# Mutating an antibody Fv against a Paenibacillus thioesterase

The surface this antibody covers is a stretch of beta sheet, with adjoining helices and loops, on a thioesterase family protein from Paenibacillus. All structures and binding effects here are computed, and none is measured in a lab.

Target sequence: MMESTWEFKVRFGETDMAGIVYYPNFYQWMDSSTHEMLRQTSYPTTILSSIKKGFPLVEAQCKFYHSLRFDDEVQVISKVKDVKNKVVVIEHRFIKKEDQQVVAEGQETRVWVSFAEGNLKAEAIPDDLRQVFMK

Starting Fv: VH: EVQLVESGGGLVQPGRSLRLSCAASGFDFEIHSMHWVRQAPGKGLEWVSGISVLLNKTDYADSVKGRFTISRDNAKNSLYLQMNSLRAEDTALYYCAKRGFVFGGIPGPIEYWGQGTLVTVSS VL: DIQMTQSPSSLSASVGDRVTITCRASQSVGIFSNWFQHKPGKAPKLLIYGVSFLQSGVPSRFSGSGSGTDFTLTISSLQPEDFATYYCQQSSLGVRATFGQGTKLEIK

Numbering runs sequentially along each chain, without an antibody scheme. Each variant is built on and compared with the incumbent, the best design so far.

## 1. Heavy-chain I31V and light-chain S92Q

Together, these mutations strongly favor predicted binding. In CDR-H1, the smaller valine keeps isoleucine's contacts with target V87, V111 and A122. Position 92 in CDR-L3 has no steady contact before or after.

Elsewhere, heavy-chain D28 gains a salt bridge to target K121 and contact with A122, and heavy-chain S52 gains a hydrogen bond to target E59. Valine may let the loop settle better, but neither mutation is tested alone. This variant becomes the incumbent.

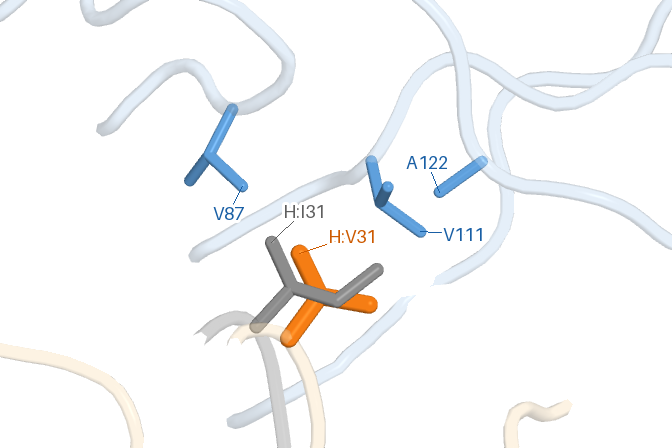
Heavy-chain I31V beside target V87, V111 and A122, with the old side chain gray, the new one orange and target residues blue. Dashes in these pictures mark polar contacts in a single prediction; the text counts only contacts that most of the models share.

## 2. Heavy-chain V53Y and I106F

This pair is likely a major setback. In the incumbent, V53 in CDR-H2 rests against target V58 and hydrogen-bonds to E59 through backbone, while I106 in CDR-H3 grazes target Q28 and L57. The variant has no reliable pose. Two aromatic rings may be too bulky here, and neither is kept.

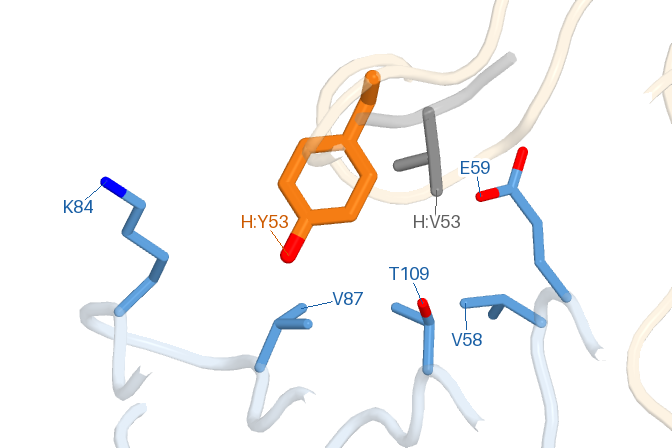
Heavy-chain V53Y with target V58, E59, K84, V87 and T109.

## 3. Heavy-chain G105R

For predicted binding, G105R is a step backward from the incumbent. The CDR-H3 glycine only brushes target Y27, D31 and L57. Arginine reaches Q28 and forms a salt bridge with D31, and light-chain L93 gains a backbone hydrogen bond to target A60.

However, heavy-chain D28 loses its bridge to target K121, and light-chain V29 leaves target Y23 and F64. Accommodating arginine may shift the whole Fv, so glycine stays.

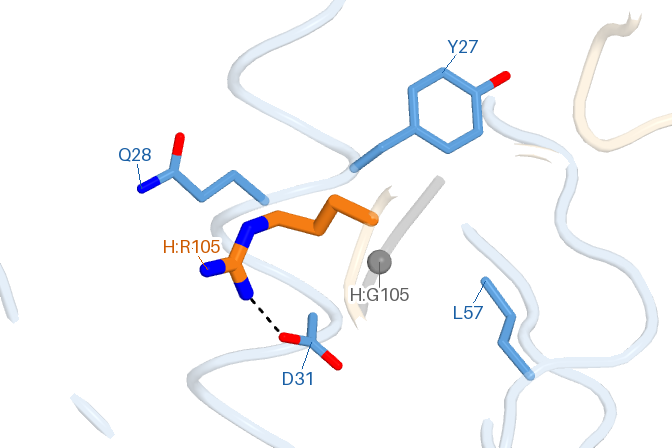
Heavy-chain G105R with target Y27, Q28, D31 and L57.

## 4. Heavy-chain V31L and I106F

Next to the incumbent, this variant is predicted to bind much worse. Phenylalanine gains contact with target Y27 and Q28, but leucine only skims the V87, V111 and A122 patch where valine sits snugly.

Heavy-chain D28, E30 and S52 also lose contacts with target A122, K86 and E59, respectively. Leucine's shape may unseat CDR-H1, though its effect is not isolated. Both mutations are dropped.

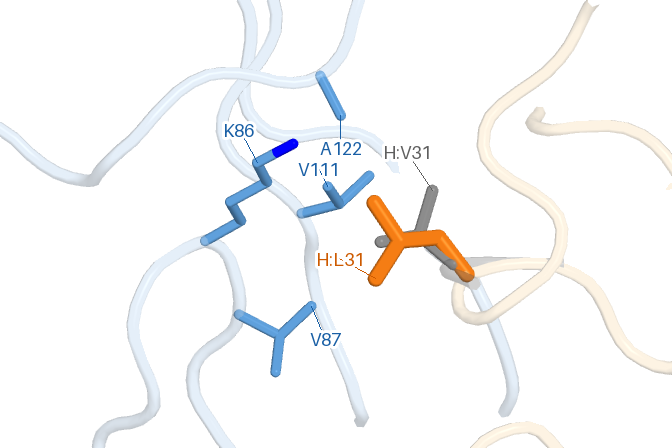
Heavy-chain V31L with target K86, V87, V111 and A122.

## 5. Heavy-chain F103V and G105A

In the model, these mutations appear to impair binding. F103 lies against target P56, F115 and L120, a hydrophobic patch that valine seems too short to reach. Alanine adds contact with target Q28 and D31, but heavy-chain V102 loses its backbone hydrogen bond to target L57.

As with G105R, light-chain V29 leaves target Y23 and F64, hinting that a side chain at 105 disturbs the fit. The incumbent stands.

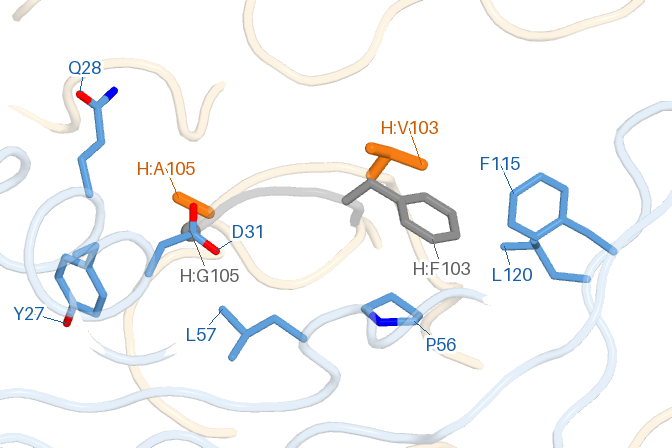
Heavy-chain F103V and G105A with target Y27, Q28, D31, P56, L57, F115 and L120.

## 6. Heavy-chain S52V and R99W

This combination strongly disfavors predicted binding, and the model cannot place the variant with confidence. Valine lacks the hydroxyl that S52 in CDR-H2 offers target E59. R99 in CDR-H3 only grazes target V58, but tryptophan could disturb the loop's base. Either may be responsible, and both are discarded.

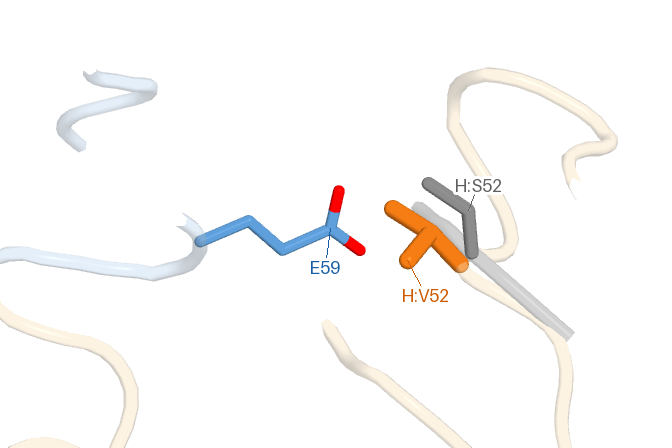
Heavy-chain S52V overlaid on the earlier design's pose, with target E59.

## 7. Heavy-chain V102F

V102F is likely a wash for binding. Either residue makes a backbone-to-backbone hydrogen bond with target L57, which may explain why the side chain matters little. Heavy-chain S52 loses its bond to target E59 and light-chain V29 loses target F64, without a clear net cost. Valine stays.

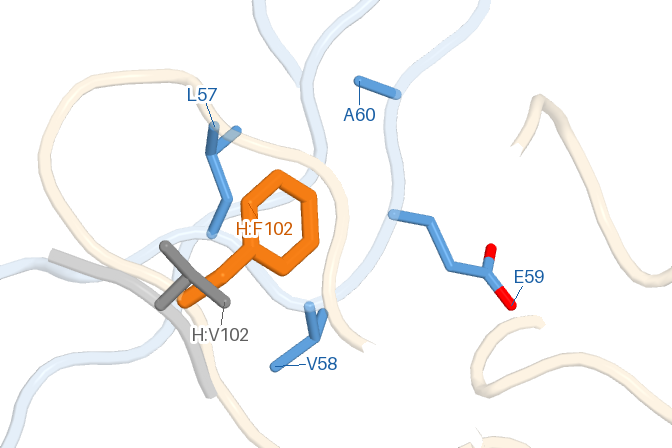
Heavy-chain V102F with target L57, V58, E59 and A60.

## 8. Heavy-chain F101G and V102I

For predicted binding, this pair is a long step backward, with no dependable pose. In the incumbent, F101 nestles among target P56, V58, V111, V113 and L120, and V102 bonds to the L57 backbone. Since position 102 tolerates phenylalanine, emptying that hydrophobic site with glycine is the likelier cause. Neither mutation is kept.

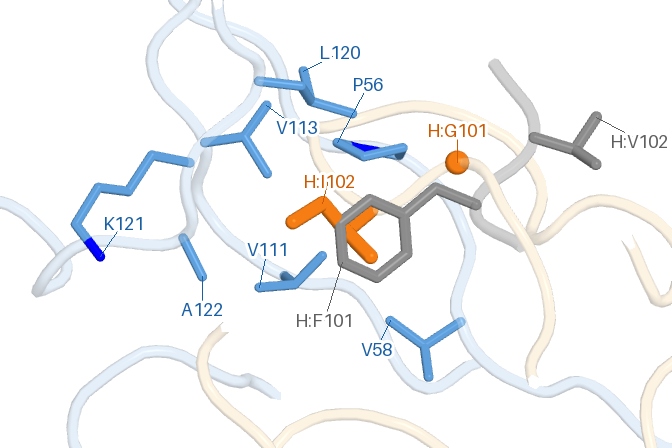
Heavy-chain F101G and V102I overlaid on the earlier design's pose, with target P56, V58, V111, V113, L120, K121 and A122.

## 9. Heavy-chain E30D and F101W

Next to the incumbent, this variant is expected to bind better. The shorter aspartate in CDR-H1 preserves the salt bridge to target K86. Tryptophan keeps all of phenylalanine's partners and extends to target A122, which heavy-chain V31 gives up.

The larger ring plausibly fills the site more fully, although the two mutations are not separated. Both carry forward in the new incumbent.

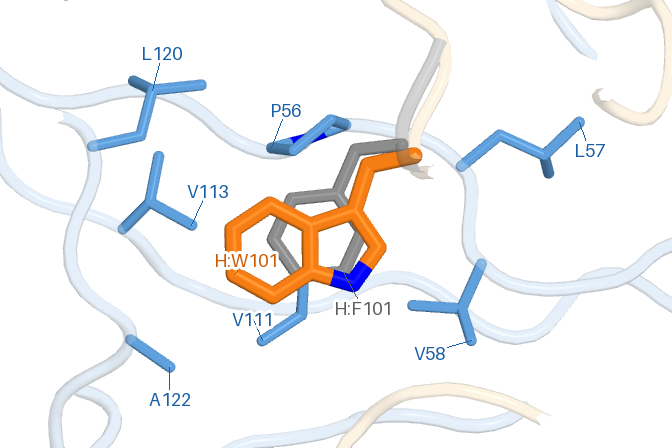
Heavy-chain F101W with target P56, L57, V58, V111, V113, L120 and A122.

## 10. Heavy-chain D28T and I106L

These mutations appear to impair modelled binding severely, leaving no trustworthy pose. In the incumbent, D28 pairs with target K121 and hydrogen-bonds to the A122 backbone, while I106 lightly touches target P24, Y27, Q28 and L57. Losing a negative charge beside a lysine is a plausible cause, though leucine may contribute. Both are dropped.

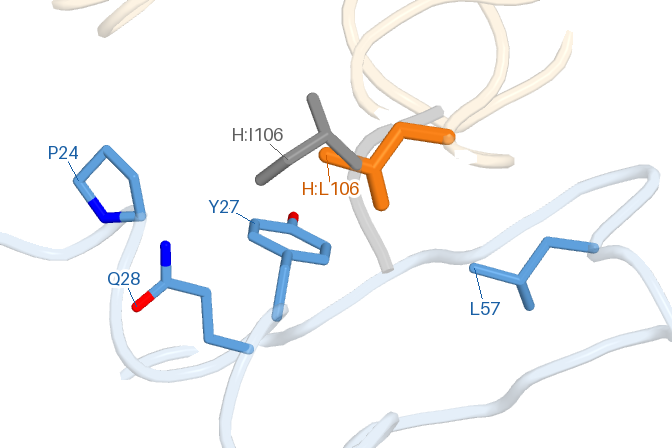
Heavy-chain I106L with target P24, Y27, Q28 and L57.

## 11. Heavy-chain G104P and I106L

This pair disfavors predicted binding. G104 makes a backbone hydrogen bond to target R110, whereas neither new residue holds a steady contact. Heavy-chain V102 and light-chain L93 gain contact with target L57, but heavy-chain D28 loses its bridge to target K121 and heavy-chain P107 leaves target Y27. Proline may restrict a turn that suits glycine. The incumbent stands.

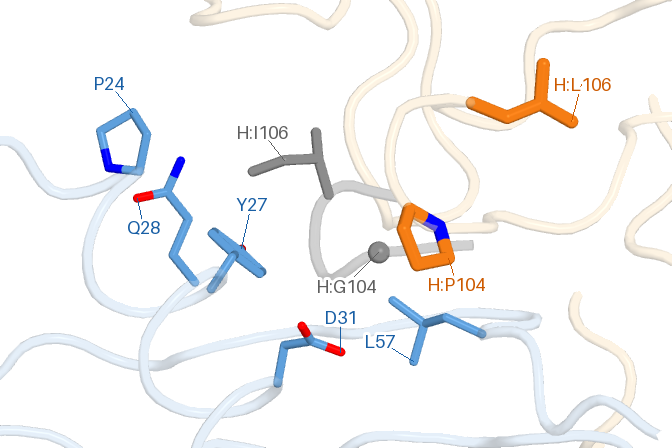
Heavy-chain G104P and I106L with target P24, Y27, Q28, D31 and L57.

## 12. Heavy-chain I110L

I110L is likely an improvement in binding. Neither side chain at this CDR-H3 position steadily touches the target, yet heavy-chain S33 gains contact with target E59, and heavy-chain F103 with target G54. The effect is presumably indirect, perhaps through how the loop is supported. This variant becomes the incumbent.

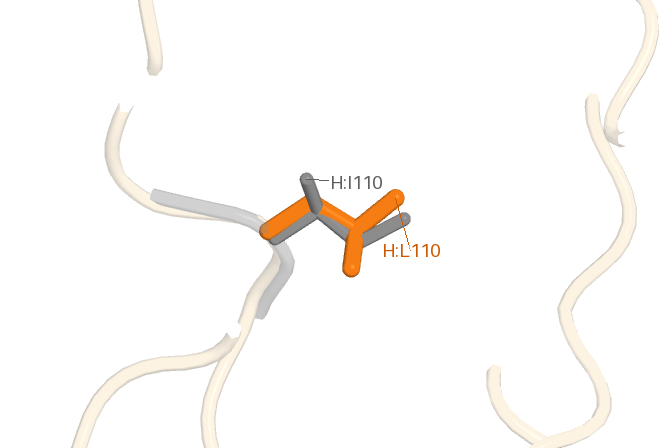
Heavy-chain I110L, with no target residue close enough to draw.

## 13. Heavy-chain S52N and light-chain G94Y

For predicted binding, this pair falls far behind the incumbent and yields no convincing pose. S52 hydrogen-bonds to target E59, and G94 in CDR-L3 just brushes target A60 and Q61. Both replacements are larger and may crowd this strand from adjacent loops. Neither is kept.

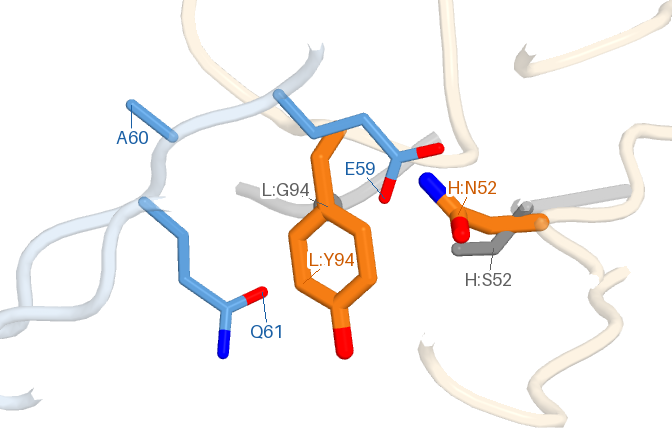
Light-chain G94Y and heavy-chain S52N overlaid on the earlier design's pose, with target E59, A60 and Q61.

## 14. Light-chain V51A

Next to the incumbent, V51A is predicted to bind worse. This CDR-L2 position has no steady target contact either way, so direct contacts do not explain the result. Light-chain G68 loses its backbone hydrogen bond to target Y22, and heavy-chain S33 and P107 lose target E59 and Y27. Valine may brace nearby loops, and it stays.

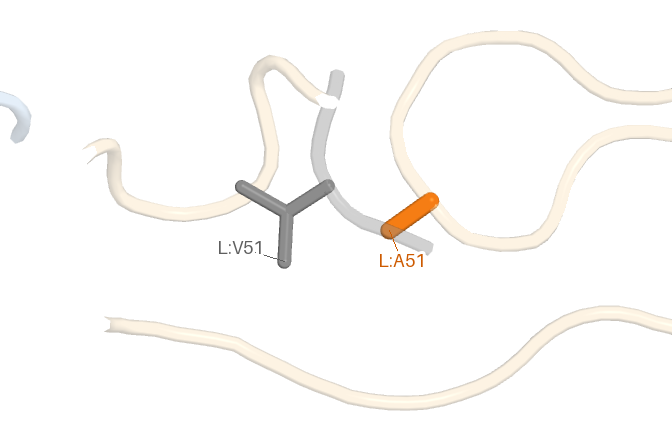
Light-chain V51A, with no target residue close enough to draw.

## 15. Heavy-chain P107L and light-chain G30A

These mutations appear to weaken modelled binding. Proline in CDR-H3 sits against target Y27 and A60, while leucine trades Y27 for E59. In CDR-L1, glycine skims target Y23, Y27 and F64, but alanine brushes only P24. Light-chain G68 again loses its bond to target Y22. The fit against this aromatic region seems to loosen, and both mutations are dropped.

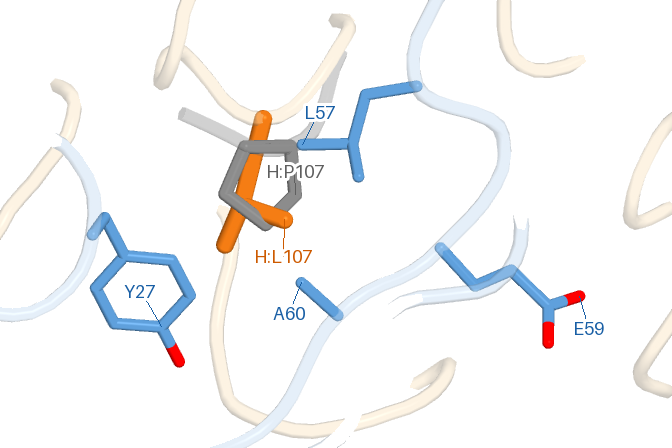
Heavy-chain P107L with target Y27, L57, E59 and A60.

## 16. Heavy-chain D28H and G104S

This combination strongly disfavors predicted binding, and no reliable pose emerges. In the incumbent, D28 touches target A122 and hydrogen-bonds to its backbone, while G104 grazes target D31, L57 and R110. Histidine removes a charge near target lysines, and serine may constrain the CDR-H3 turn. Their effects cannot be separated, and neither is kept.

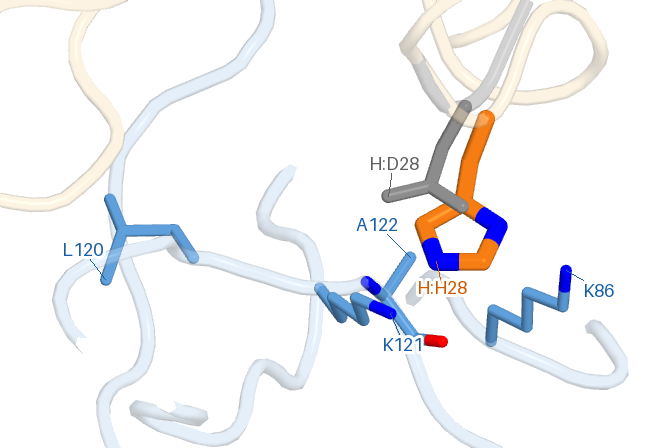
Heavy-chain D28H overlaid on the earlier design's pose, with target K86, L120, K121 and A122.

## The final design

Variant 12 is the overall best, carrying heavy-chain E30D, I31V, F101W and I110L plus light-chain S92Q. It is predicted to bind far better than the start, with a confidently modelled interface.

Final Fv: VH: EVQLVESGGGLVQPGRSLRLSCAASGFDFDVHSMHWVRQAPGKGLEWVSGISVLLNKTDYADSVKGRFTISRDNAKNSLYLQMNSLRAEDTALYYCAKRGWVFGGIPGPLEYWGQGTLVTVSS VL: DIQMTQSPSSLSASVGDRVTITCRASQSVGIFSNWFQHKPGKAPKLLIYGVSFLQSGVPSRFSGSGSGTDFTLTISSLQPEDFATYYCQQSQLGVRATFGQGTKLEIK

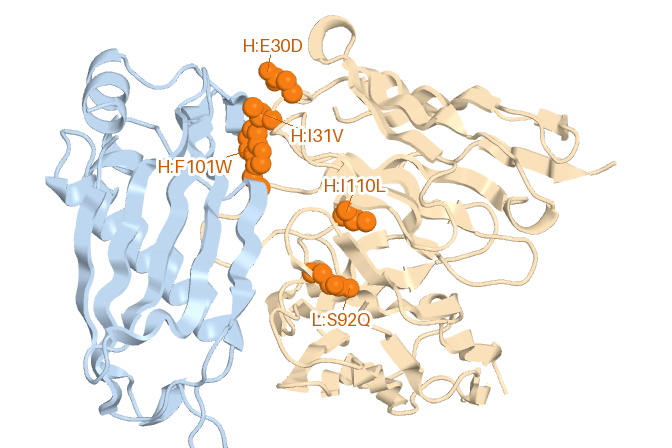
The whole final complex, with the target pale blue, the binder pale orange and side chains that differ from the start as orange spheres.

## What this target wants

The predictions favor a large aromatic at heavy-chain 101, filling the site around target P56, V58, V111, V113 and L120. Beside it, heavy-chain F103 covers target F115, and the backbone of heavy-chain 102 bonds to target L57.

Around that core, they favor acidic residues at heavy-chain 28 and 30, facing target A122 and K86, and compact valines at heavy-chain 31 and 53. A small hydroxyl at heavy-chain 52 suits target E59. Heavy-chain P107 and light-chain V29 and G68 meet the aromatic region of target Y22, Y23, Y27 and F64. Away from the interface, heavy-chain L110 and light-chain V51 are preferred.

The predictions argue against shrinking the CDR-H3 aromatics, replacing heavy-chain G104, G105 or I106, or adding bulk near target E59, though most of that evidence comes from paired mutations. A new salt bridge can also come with weaker predicted binding when contacts elsewhere are lost.